Side-chain requirements of a nanobody directed at ribonuclease P protein

The nanobody covered a mostly helical surface of the bacterial ribonuclease P protein component, bordered by a short stretch of strand and by loop residues. Charged side chains lay there alongside aliphatic and aromatic ones. All structures and outcomes below were computed, so each change in binding is a prediction rather than a measurement.

Target sequence: MHATKDDIKATSRLTQQAAFDSLRKTKIRWVSKGFALQAMQATTPSEQLGFCIIASKKTAKSAVLRNRMRRRLRAVALEILPHHAKSGMDYMVVARKDAPTLGIEELRRDMVWCLKRLDLLKDVS

Starting nanobody sequence: QVQLQESGGGLVQPGGSLRLSCAASGFTFSKTFMYWVRQAPEKGLEWVSVILHHGDIKYYADSVKGRFTVSRDNAKNTLYLQMNSLKPEDAAQYYCAKEDWSSPDPDSGVRGQGTQVTVSS

In silico complex, binder last:
Amino acid sequence: MHATKDDIKATSRLTQQAAFDSLRKTKIRWVSKGFALQAMQATTPSEQLGFCIIASKKTAKSAVLRNRMRRRLRAVALEILPHHAKSGMDYMVVARKDAPTLGIEELRRDMVWCLKRLDLLKDVS
Amino acid sequence: QVQLQESGGGLVQPGGSLRLSCAASGFTFSKTFMYWVRQAPEKGLEWVSVILHHGDIKYYADSVKGRFTVSRDNAKNTLYLQMNSLKPEDAAQYYCAKEDWSSPDPDSGVRGQGTQVTVSS
């Protein structure tokens, strides 16, 4: 895993290296074909959901391919996580080899499934 | 034990509509993500749709988006697929499937015996 602050795009306050390190080591993790979804209790107060997308050189050596993985997973994460994931958590989406070959709709399906497995899916009221 | 029974298939002309039903038993339907998948002759299973347990969140394969609508009635333990503007490429055996604990892939979950949809041109 080769995650740095440069690899991370957050919609909020995910600004400390300790938070990134905690997300990499979290036990709150579920794996799908195209990515792993990981989560950790947010360490600072915020109503906004923090997340990052990781595509390491171990997953793909081509920078072009890693950028494609990140763009696809970011588009899915921006749609799913702010709207359907429980607040009070920071999230990490770690790309896997199949991320560029799965359809966007399959990635959406899989991300909500990971949230359910982790009991992190918002209740709709 | 988990049982899923699909019904509502048949023969339609291109542009026609069908409504499929899936009766479910043997598990807590109202807490379970449900899927529609299909299989055309000599092809693998193709995911069609997912509907989350409350029925408010739905996703569709690109090939059917805008034409098919998935829904569920948790009081009746029944899953539905409304198929409009049917095309010859939609002809397949259609299965409902419950989510599998270990994988979101449509191939890994329990499914029924299916119902045949035929679209004649």

Residues are numbered sequentially along each chain, without an antibody numbering scheme. All three of the binder's complementarity-determining regions (CDRs) met the target, as did part of its framework. Each candidate carried one mutation of the working design, the best binder up to that point.

1. The mutation p.Glu99Asp shortened a CDR3 side chain that lay against target Lys116 and formed a salt bridge with it. With this change, the binder was predicted to bind about as well as before. Asp99 kept those contacts, added a salt bridge to target Arg117 and hydrogen-bonded to target Trp113, while binder Lys31 lost its backbone hydrogen bond to target Lys116. Gains and losses may have cancelled, and Glu99 was retained.

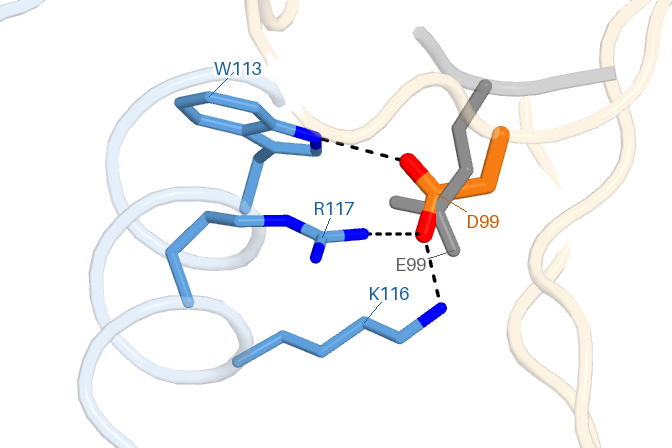
Close-up of p.Glu99Asp, with the old side chain in gray, the new one in orange, and target Trp113, Lys116 and Arg117 in blue. These views use one predicted model apiece and draw its polar contacts as dashes; the discussion ignores those that don't recur across predictions.

2. In p.Pro104Tyr, an aromatic residue replaced the CDR3 proline that rested on target Ser32, Asp110 and Trp113. Set against the working design, the candidate was far inferior in predicted binding. It could not be placed reliably on the target, so its contacts were unknown. Proline's compact ring and restricted backbone may both have suited this site, and it was kept.

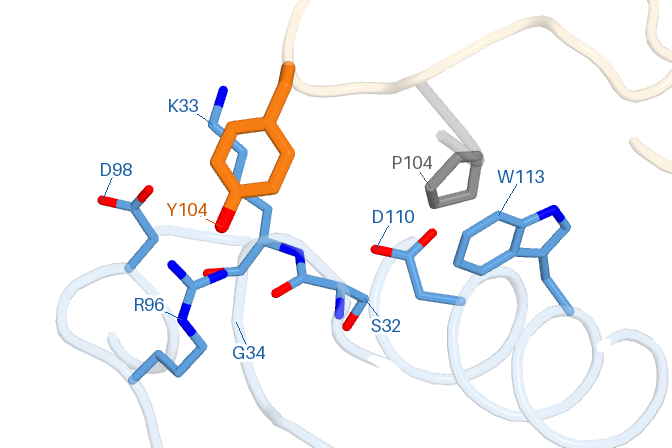
The p.Pro104Tyr candidate laid onto the earlier design's pose, with target residues including Ser32, Asp110 and Trp113.

3. The mutation p.Pro104Gln put a flexible, polar side chain in place of the same proline, beside target Ser32, Asp110 and Trp113. Engagement with the target was predicted to fade sharply. No dependable binding geometry emerged. Glutamine offered hydrogen-bonding groups, but presumably could not reproduce the shape that proline gave the loop. The working design stood.

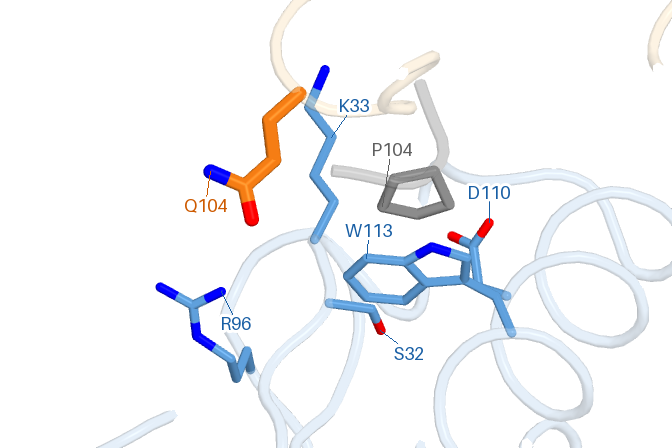
The p.Pro104Gln candidate superimposed on the earlier pose, with target Ser32, Lys33, Arg96, Asp110 and Trp113.

4. With p.Asp105Glu, a CDR3 residue that only grazed target Lys33 grew by one methylene group. Next to the working design, the candidate was predicted to bind better. Binder Glu105 now lay against target Lys33, although near the like charge of target Asp110, and binder Lys65 gained contact with the target's own Glu105. Since the charge was unchanged, longer reach was the likely benefit. The mutation was carried forward.

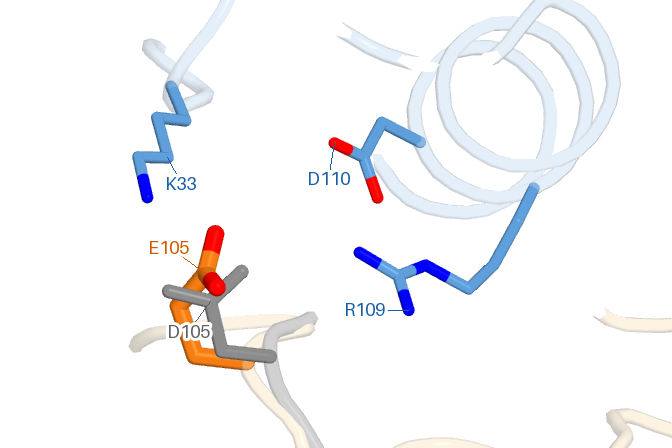
The site of p.Asp105Glu, with target Lys33, Arg109 and Asp110.

5. The mutation p.Phe33Trp enlarged a CDR1 ring seated among target Val112, Trp113, Lys116 and Leu121. The modelled complex was less tightly bound than that of the working design. Its arrangement was uncertain, but the fused indole rings may have fitted poorly where a phenyl ring had met several neighbours at once. Phe33 stayed.

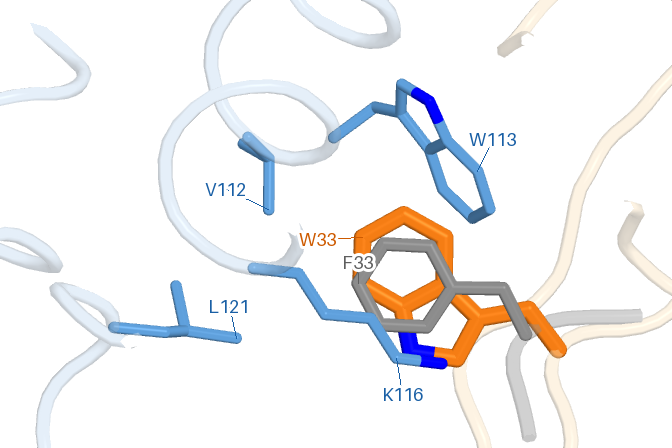
Close-up of p.Phe33Trp among target Val112, Trp113, Lys116 and Leu121.

6. In p.Pro104Gly, the binder lost the proline ring, which in the current working design touched target Asp110 and Trp113. The candidate was a far weaker predicted binder and was set aside. Its position on the target remained unresolved. Because glycine fared as badly as the larger replacements, crowding alone seemed an inadequate explanation; loss of proline's rigidity and close fit could account for all three.

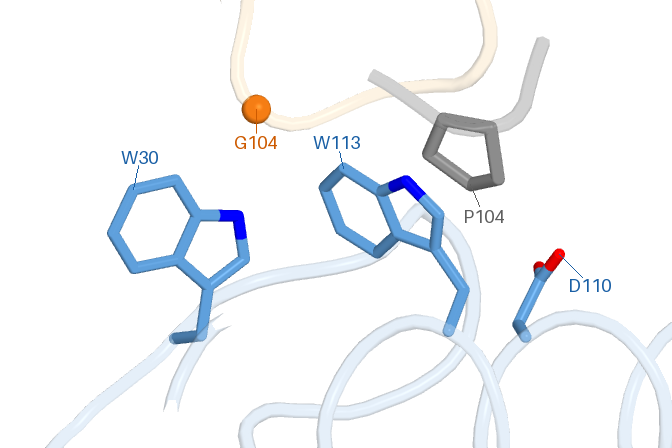
The p.Pro104Gly candidate laid onto the earlier pose, with target Trp30, Asp110 and Trp113.

7. The mutation p.Tyr59Trp widened a CDR2 aromatic residue that lay across target Arg108, Arg109 and Val112. With tryptophan in place, the binder was expected to bind much worse. The model gave no trustworthy picture of the new contacts. The space beside the two arginines was possibly too confined for an indole, and the mutation was dropped.

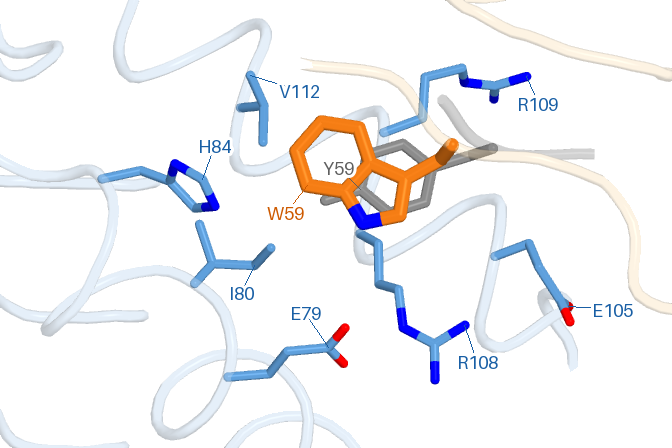
The site of p.Tyr59Trp, with target residues including Ile80, Arg108, Arg109 and Val112.

8. With p.Tyr59Phe, the same tyrosine, lying on target Arg108, Arg109 and Val112, lost its hydroxyl group. Compared with the working design, the candidate showed superior computed binding. Phe59 kept those neighbours and also reached target Ile80, while binder Pro104 gained contact with target Ser32 and binder Pro106 with target Arg109. A smaller, wholly nonpolar ring probably settled more easily against the aliphatic side chains. This candidate became the working design.

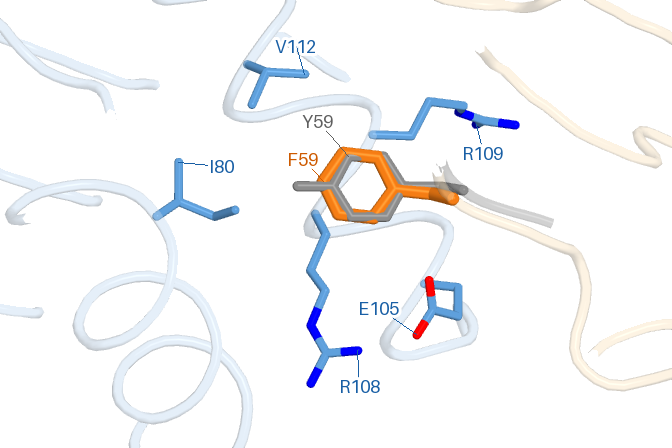
Close-up of p.Tyr59Phe with target Ile80, Glu105, Arg108, Arg109 and Val112.

9. The mutation p.Phe33Tyr added a hydroxyl group to the ring surrounded by target Val112, Trp113, Lys116 and Leu121. Predicted engagement fell steeply, and no reliable pose was obtained. Tyrosine cost more than the larger tryptophan had, which suggested that a hydroxyl at the ring's tip was especially unwelcome in these largely nonpolar surroundings. Phe33 was again retained.

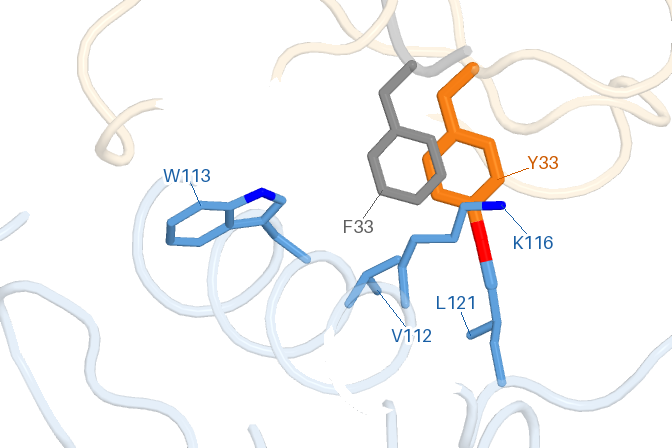
The site of p.Phe33Tyr, with target Val112, Trp113, Lys116 and Leu121.

10. In p.Asp56Ile, a branched hydrocarbon replaced a CDR2 carboxylate that scarcely reached target Val124. The candidate was predicted to bind better than the working design. Ile56 packed against that valine, and binder Glu105 gained a salt bridge to target Lys33. Pairing two aliphatic side chains plausibly buried nonpolar surface without the cost of stripping water from a charge. The mutation was adopted.

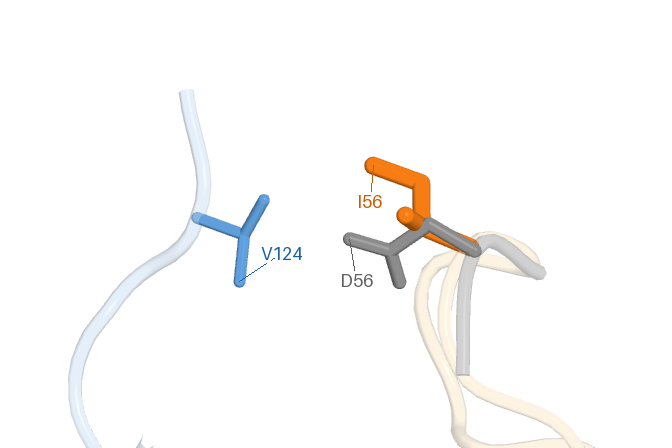
Close-up of p.Asp56Ile beside target Val124.

11. The mutation p.Thr32Tyr placed an aromatic ring at a CDR1 position in marginal contact with target Lys116. The complex was computed to bind more tightly than the working design. Tyr32 still only brushed that lysine. Elsewhere, binder Ser103 gained a backbone hydrogen bond to target Trp113, and binder Phe59 lost contact with target Arg109. The local contacts did not explain the improvement. Tyr32 was carried forward.

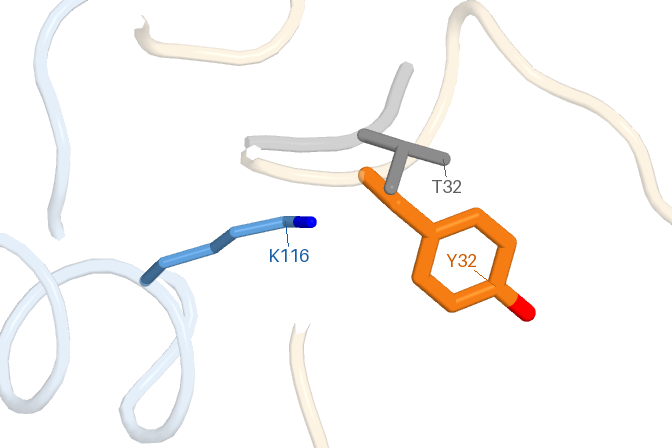
The site of p.Thr32Tyr, with target Lys116.

12. With p.Pro106Glu, an acidic residue replaced the CDR3 proline that leaned on target Arg109. The result was a much weaker predicted binder, whose placement was uncertain. Although glutamate could in principle pair with arginine, it may have loosened the loop or added too much charge to an already acidic stretch. The proline was kept.

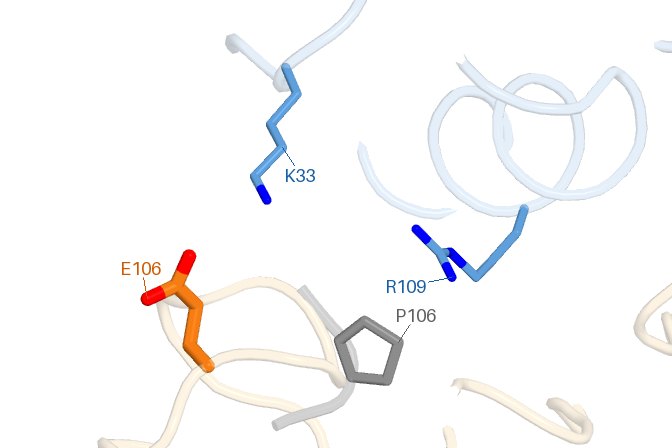
The p.Pro106Glu candidate superimposed on the earlier pose, with target Lys33 and Arg109.

13. The mutation p.Val50Gln introduced a longer, polar side chain where a CDR2 valine met target Arg109. With glutamine there, the binder was predicted to bind far worse. Gln50 only skimmed target Arg109 and Val112. Binder Trp47 lost contact with target Glu106 and Arg109, and binder Phe33 with target Trp113. New polar contacts, including a salt bridge from binder Glu105 to target Arg109, apparently could not repay the disturbed packing. Val50 remained.

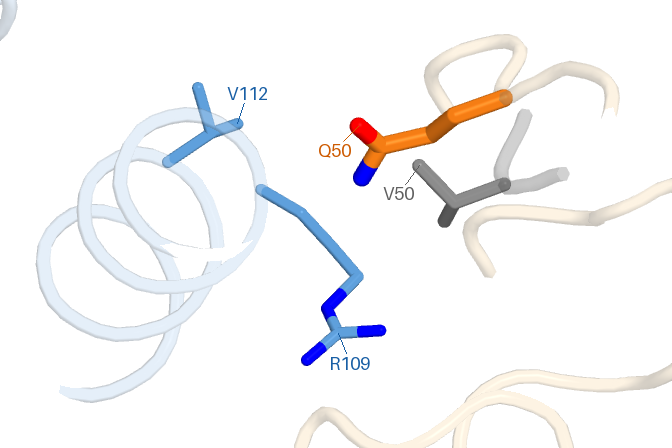
Close-up of p.Val50Gln with target Arg109 and Val112.

14. In p.His54Asn, a small amide replaced a CDR2 ring that rested on target Val124. Against the working design, predicted binding was inferior. Asn54 hardly reached the valine, and binder Ile56 lost its contact there too. Binder Ser103 and Pro104 also lost their respective links to target Trp113 and Ser32. The histidine ring probably helped seat this edge of the interface, and it was retained.

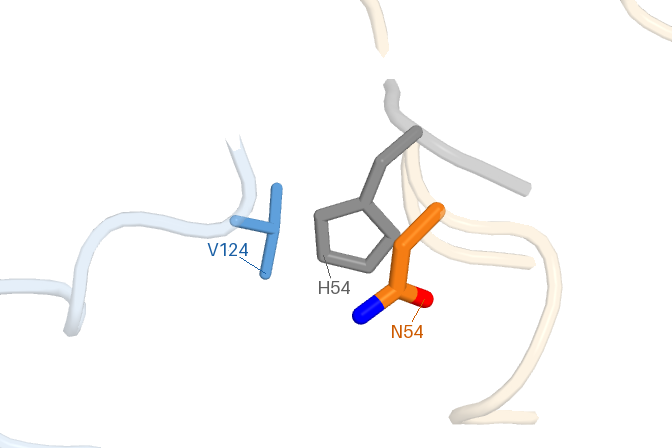
The site of p.His54Asn, with target Val124.

15. The mutation p.Asp100Gly removed the side chain from a CDR3 residue that made a backbone hydrogen bond to target Trp113. Engagement was expected to weaken. Gly100 kept that bond, and binder Glu105 gained a salt bridge to target Arg109, but binder Leu52, Ser103 and Pro104 lost contacts with target Val112, Trp113 and Ser32, respectively. Glycine's flexibility may have unsettled the loop. The working design was unchanged.

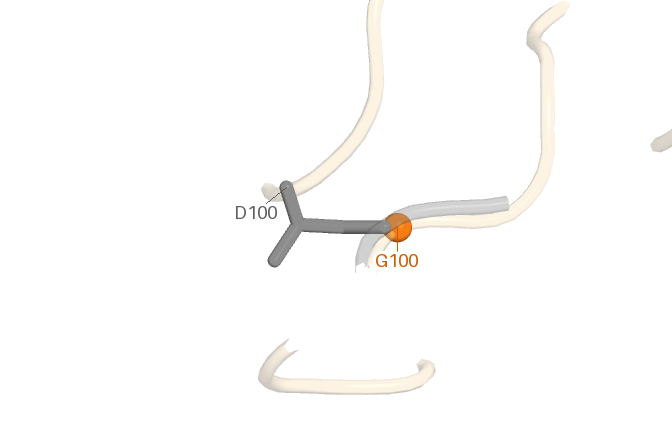
Close-up of p.Asp100Gly, with no target residue near enough to be drawn.

16. With p.Leu52Ser, a small polar residue replaced the CDR2 leucine that lay on target Val112. Beside the working design, the candidate was predicted to bind far worse. Ser52 made no consistent contact. Binder Ile57 and Phe59 gained contacts with target Val112 and Arg109, respectively, but binder Lys31, Phe33 and Tyr35 lost theirs with target Lys116, Trp113 and Arg109. Leucine's nonpolar bulk likely supported the neighbouring packing, and it was kept.

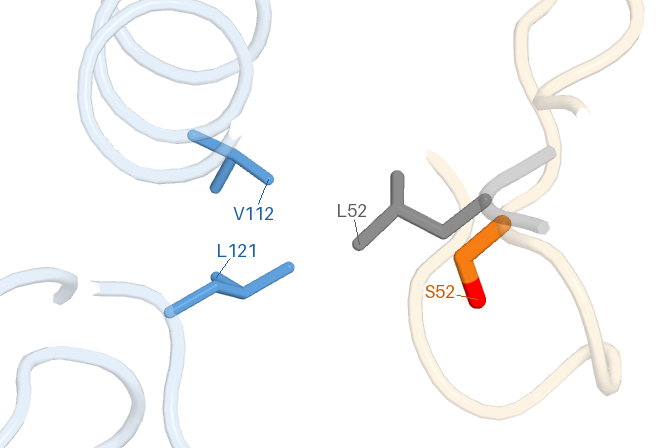
The site of p.Leu52Ser, with target Val112 and Leu121.

The best design overall was candidate 11, which carried p.Thr32Tyr + p.Asp56Ile + p.Tyr59Phe + p.Asp105Glu. Its predicted binding was far better than that of the starting nanobody, and its interface was modelled with confidence.

Final sequence: QVQLQESGGGLVQPGGSLRLSCAASGFTFSKYFMYWVRQAPEKGLEWVSVILHHGIIKFYADSVKGRFTVSRDNAKNTLYLQMNSLKPEDAAQYYCAKEDWSSPEPDSGVRGQGTQVTVSS

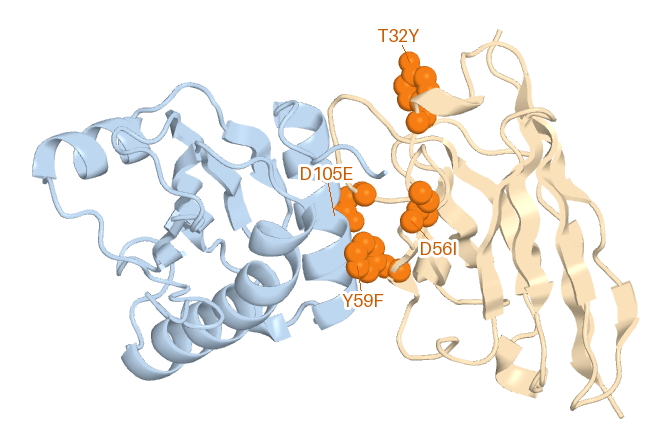
The whole final complex, with the target in pale blue, the binder in pale orange and the side chains that differ from the start as orange spheres.

The predictions favored a binder that laid closely fitting nonpolar side chains along the target helix bearing Arg108, Arg109, Val112, Trp113 and Lys116. Phenylalanine was the preferred ring at binder positions 33 and 59, accompanied by aliphatic Val50 and Leu52. Binder His54 and Ile56 covered target Val124, while Tyr32 was favored for reasons that remained unclear. Binder Tyr35, Trp47, Ile57 and Trp101 also lined the interface but were not varied.

In the binder's CDR3, the predictions favored prolines at 104 and 106, aspartate over glycine at 100, and a glutamate at 105 long enough to reach target Lys33. Either acidic residue served at binder position 99, opposite target Lys116. The changes to avoid were enlarging or hydroxylating the two phenyl rings, making the aliphatic contacts polar, trading the histidine ring for a small amide, and relaxing the CDR3 backbone.